Varying a minibinder against a cAMP-binding domain

The binder covered a largely helical surface of its target, a cAMP-binding domain of the kind found in CRP and in the regulatory subunits of cAMP-dependent protein kinases. Hydrophobic side chains ran along the middle of this surface, with charged and polar ones around them and a short loop at one edge. All structures and outcomes described here were computed, and none came from an assay.

Target sequence: MIDPDAFIQRLNRTKTLSQKLSTALMSGLKINKYEANETFVSPGNFATAIYFIQTGLVRGAIEGPKEKNTTWFKQEGDLIVPQGIFNQQPSEEYISVMLNTTLLAIPLIHIQKVLESNPELIELIIFLIAESKQESHYREKLLRMPTAKDRYKFLMKNEDYILKRIPQYFIASYINVSKETFSRLHKRRSY

Starting binder, 64 residues: LSEEIIDELRRLSSPFFKRVRRLVKDFWNSNSDFDGGSEESERRARRFIREILAELVPAVERLL

Predicted starting complex, target first:
Amino acid sequence: MIDPDAFIQRLNRTKTLSQKLSTALMSGLKINKYEANETFVSPGNFATAIYFIQTGLVRGAIEGPKEKNTTWFKQEGDLIVPQGIFNQQPSEEYISVMLNTTLLAIPLIHIQKVLESNPELIELIIFLIAESKQESHYREKLLRMPTAKDRYKFLMKNEDYILKRIPQYFIASYINVSKETFSRLHKRRSY
Amino acid sequence: LSEEIIDELRRLSSPFFKRVRRLVKDFWNSNSDFDGGSEESERRARRFIREILAELVPAVERLL
């Protein structure tokens, strides 16, 4: 089921929008559907929209020496504001879906068109950028924790859905531990 | 976000808001009915918007 109102509500949590602005933004709404494991943003390419996750599960990753290393997860109800979207900088990351996923999209071209007639959109854009930067600080904090056990506990406390929904090898990548170390920590998690 | 940072972001927004508002007055709301809807006028407005965003993004990132 497609719920544009949920997208509007999520944007309002970032910055309150007038009804006029909300209507203008949603008039360009697109529906993007992806099958599990599809990548829709790749390094060197330009992202074309901001997104809301209607159903599914999405991750960001960067290229590592052996494999792609996961840098973030997002689930239903979350926004995706791709790196470099507003000033048209190429992505440094992959964005891929982990399940069959339906995204609601507002194309950058439409955002720019709405901004041409709606100066108040400036504040929303500023707070979207700030929010996205804050999300990066969260992962930096997790990775600075000295032990694998501390990183696992931090994850369990703050992003429990990851432990429930994400395959272990992706979680291990996300908290920068071996799959074997993660499996041991996960097995002993209730101590 | 701290209240201090939120206040700084609001102060940062003011000059960009004013630049866009001037665009609205000069190019879109000034009753250029036939010409305001032309592809050339839209391309010019779009270019100005892209220039504003190109300045805005680094300014926000420097603040954070």
């Amino acid at each position: 089921m497609i719920d544009p109102d949920a997208f509007i509500q999520r944007l309002n949590r970032t910055k309150t929008l007038s009804q006029k602005l909300s209507t203008a933004l949603m008039s360009g709404l697109k529906i993007n559907k992806y099958e599990a494991n599809e990548t829709f943003v790749s390094p060197g390419n330009f992202a074309t929209a901001i997104y809301f996750i209607q159903t599914g599960l999405v991750r960001g990753a960067i290229e590592g020496p052996k494999e792609k290393n996961t840098t973030w997860f997002k689930q239903e109800g979350d926004l995706i504001v791709p790196q470099g979207i507003f000033n048209q900088q190429p992505s440094e990351e992959y964005i891929s879906v982990m399940l069959n996923t339906t995204l609601l999209a507002i194309p950058l071209i439409h955002i720019q068109k709405v901004l041409e007639s709606n100066p108040e959109l400036i504040e929303l854009i500023i707070f979207l950028i700030a929010e996205s930067k804050q999300e990066s600080h969260y992962r930096e904090k997790l990775l600075r924790m000295p032990t694998a056990k501390d990183r696992y506990k931090f994850l369990m406390k703050n992003e429990d859905y990851i432990l429930k929904r994400i395959p272990q090898y992706f979680i291990a990548s996300y908290i920068n531990v071996s799959k074997e170390t993660f499996s041991r920590l996960h097995k002993r998690r209730s101590y | 976000l701290s209240e201090e940072i939120i206040d700084e972001l609001r102060r940062l927004s003011s000059p960009f808001f004013k630049r866009v508002r001037r665009l609205v007055k000069d190019f879109w709301n000034s009753n250029s009915d036939f010409d305001g809807g032309s592809e050339e006028s839209e391309r010019r407005a779009r270019r100005f918007i892209r220039e504003i965003l190109a300045e805005l993004v680094p300014a926000v990132e420097r603040l954070l």

The binder laid two helices across the target's Leu115, Pro119, Ile122, Ile125, Ile126, Phe127 and Ile129. Each variant was compared with the baseline, the best design up to that point, which at first was the starting binder. All mutations were in the binder, and residues numbered above 64 belong to the target.

The first variant was R10K+R46E+L56M+L64V. Arg10 had grazed Glu123, while Arg46 had rested on Gln112 and formed a salt bridge with Glu116. Leu56 had contacted Ile126, and Leu64 had lain against Ala130 and Lys133. The combination was predicted to diminish binding sharply, and no reliable pose emerged. Placing a negative charge opposite Glu116 was a plausible cause, although the mutations could not be judged separately.

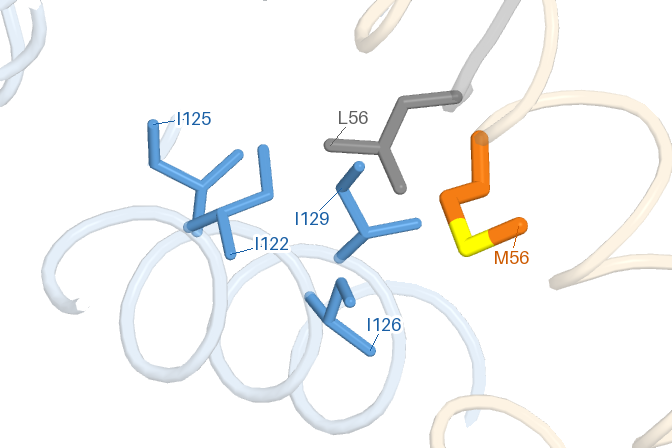
L56M near Ile122, Ile125, Ile126 and Ile129, with the old side chain gray, the new one orange and target residues blue. Each close-up shows one of several predicted models, with close polar atoms joined by dashes; a bond that most other predictions lack is treated as absent in the text.

F17W+V60F altered Phe17, which had sat on Pro119 and Glu120, and Val60, which had met Ile126 and Ile129. The calculation strongly disfavored the pair and could not place the binder with confidence. Both side chains had grown, so crowding may have kept the helices from seating.

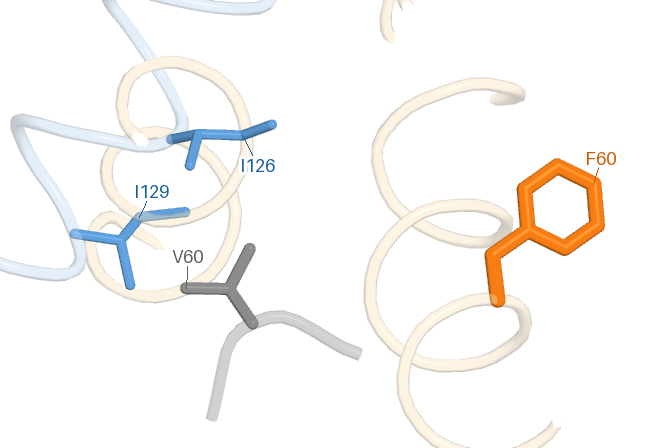
V60F overlaid on the baseline pose, beside Ile126 and Ile129.

In R10K+A45K, lysines replaced Arg10, at the fringe near Glu123, and Ala45, which had touched Glu116. Predicted binding fell steeply, with no dependable arrangement of the chains. A lysine might have been expected to pair with Glu116, and the contacts did not explain the loss.

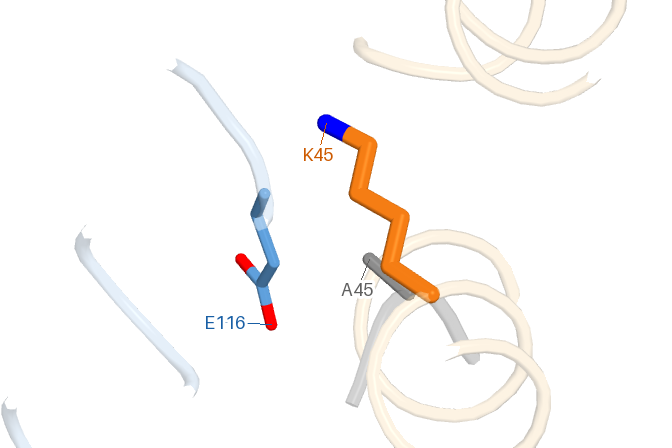
A45K beside Glu116.

F17V+V57F removed the ring over Pro119 and Glu120 and introduced one at Val57, which had contacted Phe86, Asn87 and Ile129. This variant was disfavored by the calculation. Val17 touched Pro119 and Ile122, while Phe57 kept Asn87 and Ile129 but lost Phe86. Elsewhere, Arg10 gained Phe127, and Val24 left Ser117 and Pro119. The ring may have fitted poorly beside the target loop, or valine may have been too small at position 17.

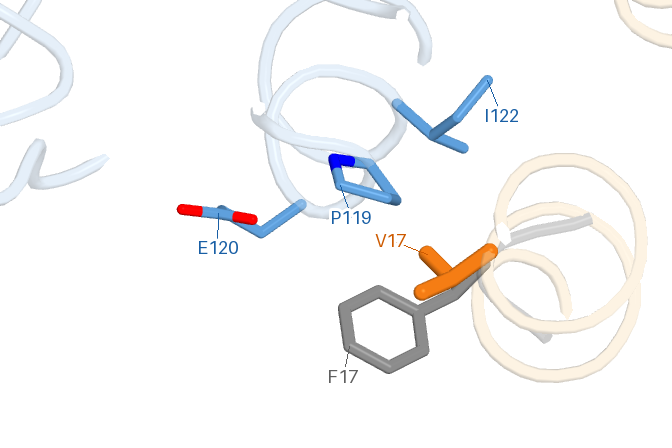
F17V with Pro119, Glu120 and Ile122.

A45V+R46E changed two neighbors of Glu116, the alanine that had lain against it and the arginine that had paired with it. A large drop in binding was predicted. The binder adopted a different pose in which neither new residue held a steady contact. Charge repulsion was again a reasonable suspect, though valine, which forms helices less readily than alanine, could have contributed.

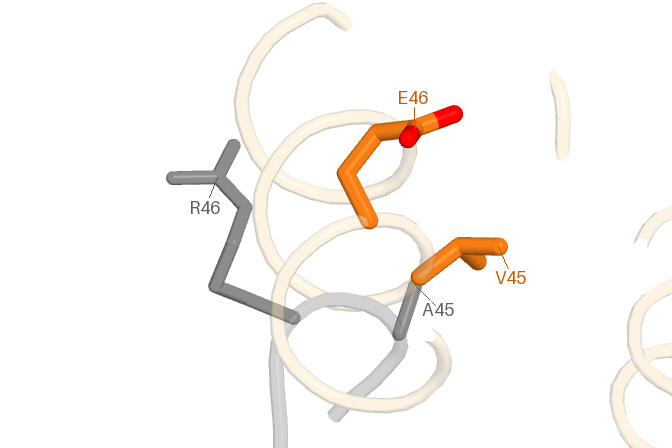
R46E and A45V in an overlay of baseline and variant, with no target residue drawn.

Next came F17Y+I49F+I52F+L64V. Phe17 had covered Pro119 and Glu120, and Ile49 had nestled among Gln112, Leu115 and Glu116. Ile52 had only brushed Ile122, and Leu64 had met Ala130 and Lys133. The set was heavily disfavored by the calculation, which found no convincing complex. Rigid rings at positions 49 and 52 may have demanded more room than the isoleucines had occupied.

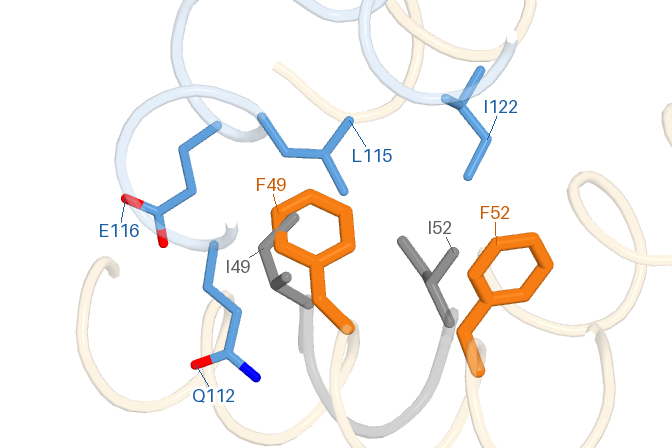
I49F and I52F near Gln112, Leu115, Glu116 and Ile122.

F17S+V20L+A45S+E61Q replaced Phe17 over Pro119 and Glu120, Val20 among Leu115, Pro119 and Ile122, Ala45 against Glu116, and Glu61 at the edge of Ile129. These mutations were predicted to diminish binding greatly. The pose changed, leaving Leu20 in faint contact with Ile126 and the other new residues without stable partners. Losing a large nonpolar group at position 17 while enlarging position 20 probably upset the fit around Pro119.

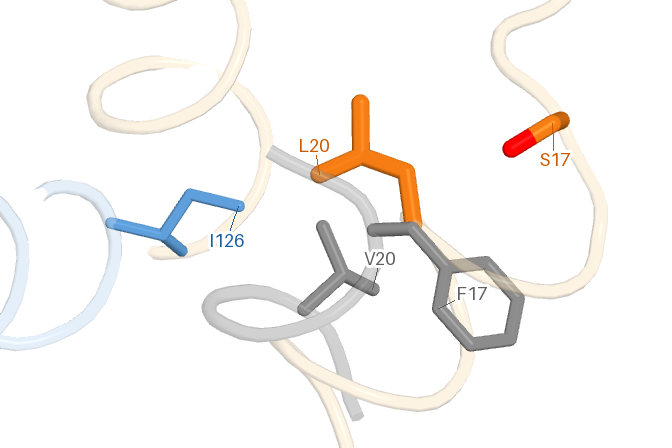
V20L and F17S in an overlay of baseline and variant, with Ile126.

R10M+L64F exchanged the arginine near Glu123 and the terminal leucine on Ala130 and Lys133. The calculation judged it far less favorable and yielded no trustworthy pose. The lost positive charge or the broader terminal side chain could have been responsible.

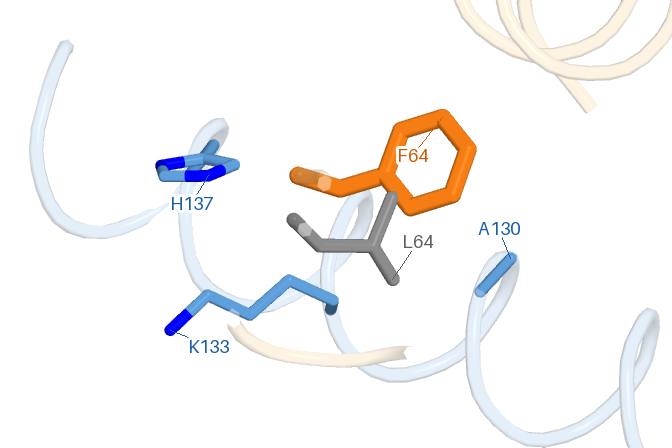
L64F beside Ala130, Lys133 and His137.

In L1Y+I6V+R50S+E61R, the outgoing Leu1 had contacted Phe127 and Gln134, and Ile6 had shared Phe127. Arg50 and Glu61 had made only glancing contact with Gln112 and Ile129, respectively. Binding was predicted to weaken severely, and the binder's position was uncertain. Disturbed packing around Phe127 was one possible explanation.

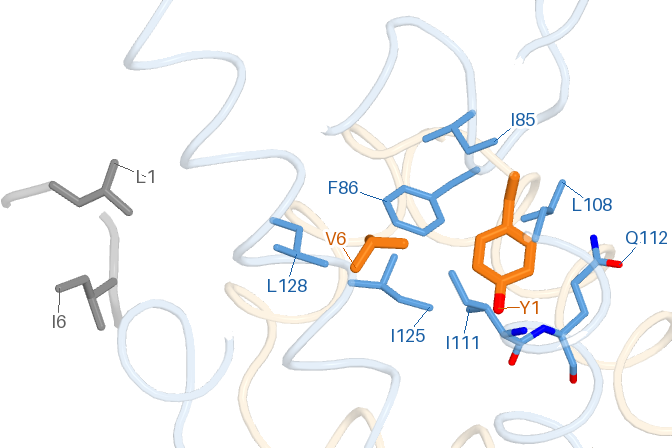
L1Y and I6V overlaid on the baseline pose, with target residues including Phe86, Leu108, Ile111 and Ile125.

V20A+A45L+R50H+L56E altered Val20 at Leu115, Pro119 and Ile122, Ala45 at Glu116, Arg50 at the margin of Gln112, and Leu56 at Ile126. It was strongly disfavored by the calculation, with no credible docking. Alanine would have covered less of the hydrophobic surface, and a glutamate buried against Ile126 would have given up water without gaining a polar partner. Either could have been costly.

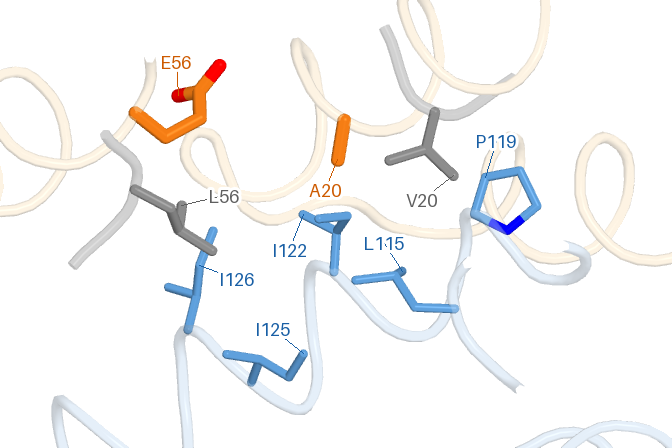
V20A and L56E overlaid on the baseline pose, with Leu115, Pro119, Ile122, Ile125 and Ile126.

F17I+L64V substituted the ring on Pro119 and Glu120 and the leucine on Ala130 and Lys133. The pair was predicted to boost binding and became the baseline. Ile17 retained the old partners and also reached Ile122 and Glu123. Val64 kept its packing and made a backbone hydrogen bond to His137. Arg50 gained Gln88, while Val24 lost Ser117 and Pro119. Branched aliphatic side chains may have settled more closely against the target, but credit could not be divided between them. L64V had also appeared in two disfavored variants, showing how little a combination reveals about any one member.

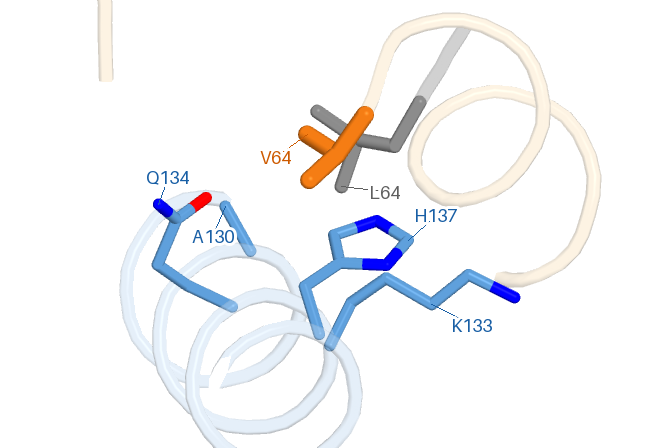
L64V with Ala130, Lys133, Gln134 and His137.

R10V+L53I+A54G+L56W was built on this new baseline, where Arg10 had skimmed Phe127 and Ala54 had skimmed Asn87. Leu53 had contacted Leu115 and Ile125, and Leu56 had contacted Ile125 and Ile126. The calculation pointed to much weaker binding and settled on no firm pose. Tryptophan may have overfilled the center of the interface, and glycine may have loosened the second helix.

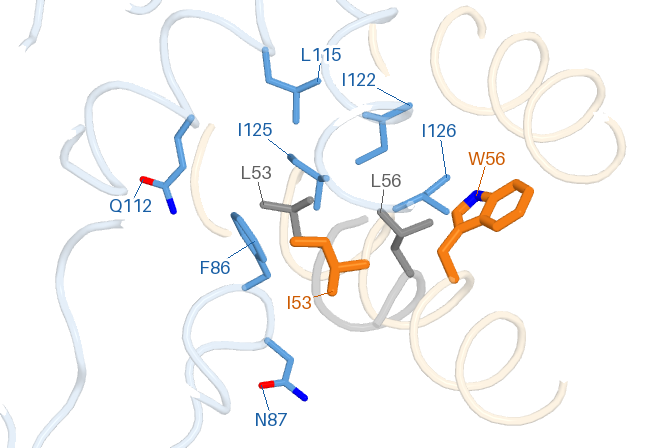
L53I and L56W among target residues including Leu115, Ile122, Ile125 and Ile126.

V20E+R46K+A54Y+V60Y changed Val20 on Leu115, Pro119 and Ile122, and Val60 on Ile126, Ile129 and Ala130. Arg46 and Ala54 had been in light contact with Glu116 and Asn87, respectively. This variant was predicted to diminish binding drastically and lacked a well-defined pose. A charge in the hydrophobic site at position 20 and rings in place of small side chains were both likely liabilities.

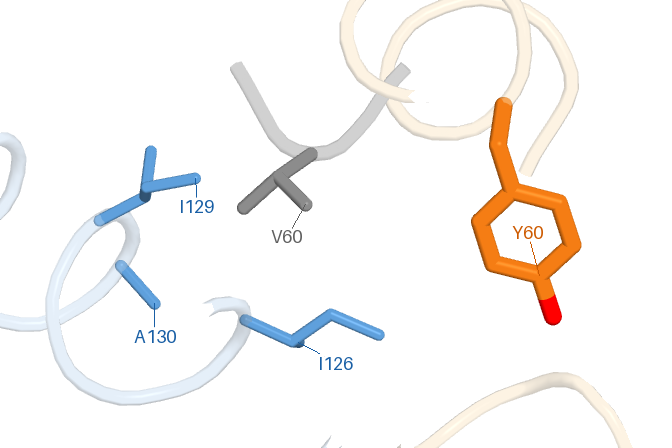
V60Y overlaid on the baseline pose, with Ile126, Ile129 and Ala130.

I49M+A54M+V57I+V64I kept every altered position nonpolar. Ile49 had met Gln112, Leu115 and Glu116, and Ala54 had grazed Asn87. Val57 had contacted Phe86, Asn87 and Ile129, while Val64 had lain on Ala130 and Lys133 and bonded to His137. The calculation disfavored the variant by a wide margin, leaving its placement unresolved. Several modest increases in size may together have exceeded the available space.

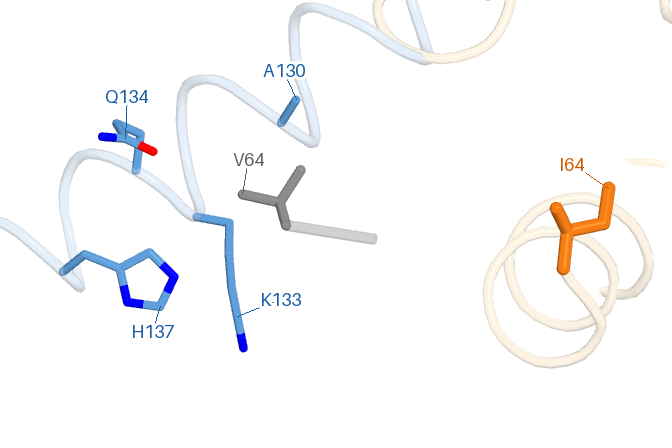
V64I overlaid on the baseline pose, with Ala130, Lys133, Gln134 and His137.

In S14R+A45L+R50N+L56V, Ser14 had held no lasting target contact, and Ala45 had only brushed Glu116. Arg50 had rested on Gln88, and Leu56 on Ile125 and Ile126. The calculation favored this variant, which became the baseline. Arg14 still had no steady partner, but Leu45 lay against Glu116. Asn50 touched Gln88 and Gln112, hydrogen bonding to the latter, and Val56 retained Ile126. Leu9 gained Ala130 and Ala54 closed on Asn87, while Phe16 lost Ile122, Val20 lost Leu115, and Ile49 lost Gln112. Pairing of the asparagine and glutamine amides, with less bulk at position 56, may have let the second helix sit closer to the loop. No mutation was isolated, and A45L had earlier belonged to a disfavored set.

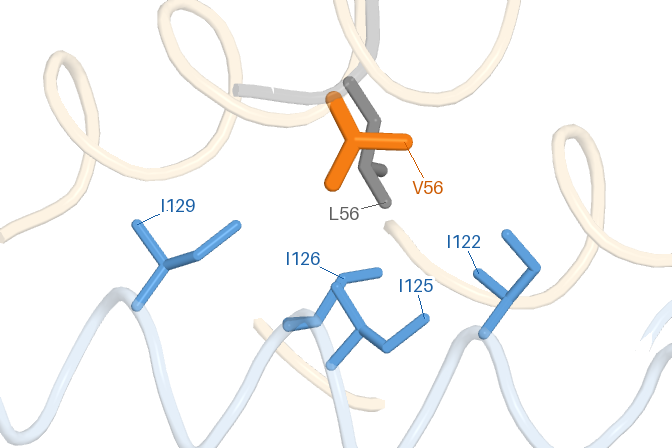
L56V with Ile122, Ile125, Ile126 and Ile129.

The best design overall therefore carried S14R+F17I+A45L+R50N+L56V+L64V. It was predicted to bind far better than the starting binder, through a confidently modelled interface.

Final sequence: LSEEIIDELRRLSRPFIKRVRRLVKDFWNSNSDFDGGSEESERRLRRFINEILAEVVPAVERLV

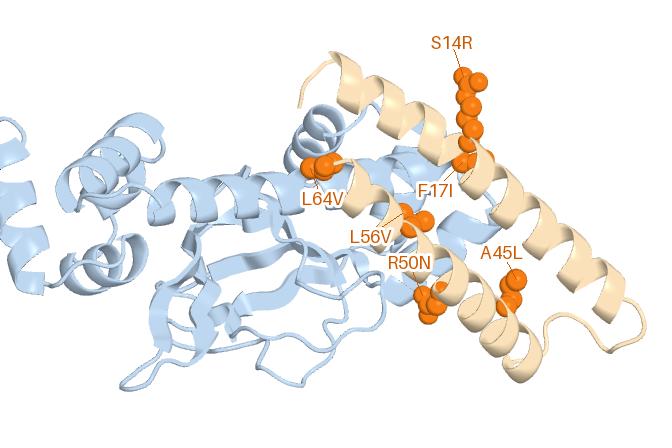
The final complex, with the target pale blue, the binder pale orange and side chains that differ from the start as orange spheres.

For this target, the predictions favored aliphatic side chains of moderate size along the hydrophobic strip. On the first helix, Ile6 and Leu9 covered Phe127, while Ile17 and Val20 covered Pro119 and Ile122. On the second, Ile49 and Leu53 met Leu115, and Val56 and Val60 met Ile126. Val57 lay against Phe86 and Asn87, and Val64 against Ala130 and Lys133.

At the rim, the favored design placed Leu45 against Glu116, Arg46 against Ile109 and Gln112, and Asn50 in a hydrogen bond with Gln112. The small Ala54 formed a backbone hydrogen bond with Phe86. The original salt bridge and the bond to His137 did not appear in the final model, so neither seemed essential.

The predictions argued against new aromatic rings, glutamate at positions 20, 46 or 56, and replacement of Arg10, which finally rested on Phe127. Because every variant combined mutations, these cautions applied more firmly to the combinations than to any single residue.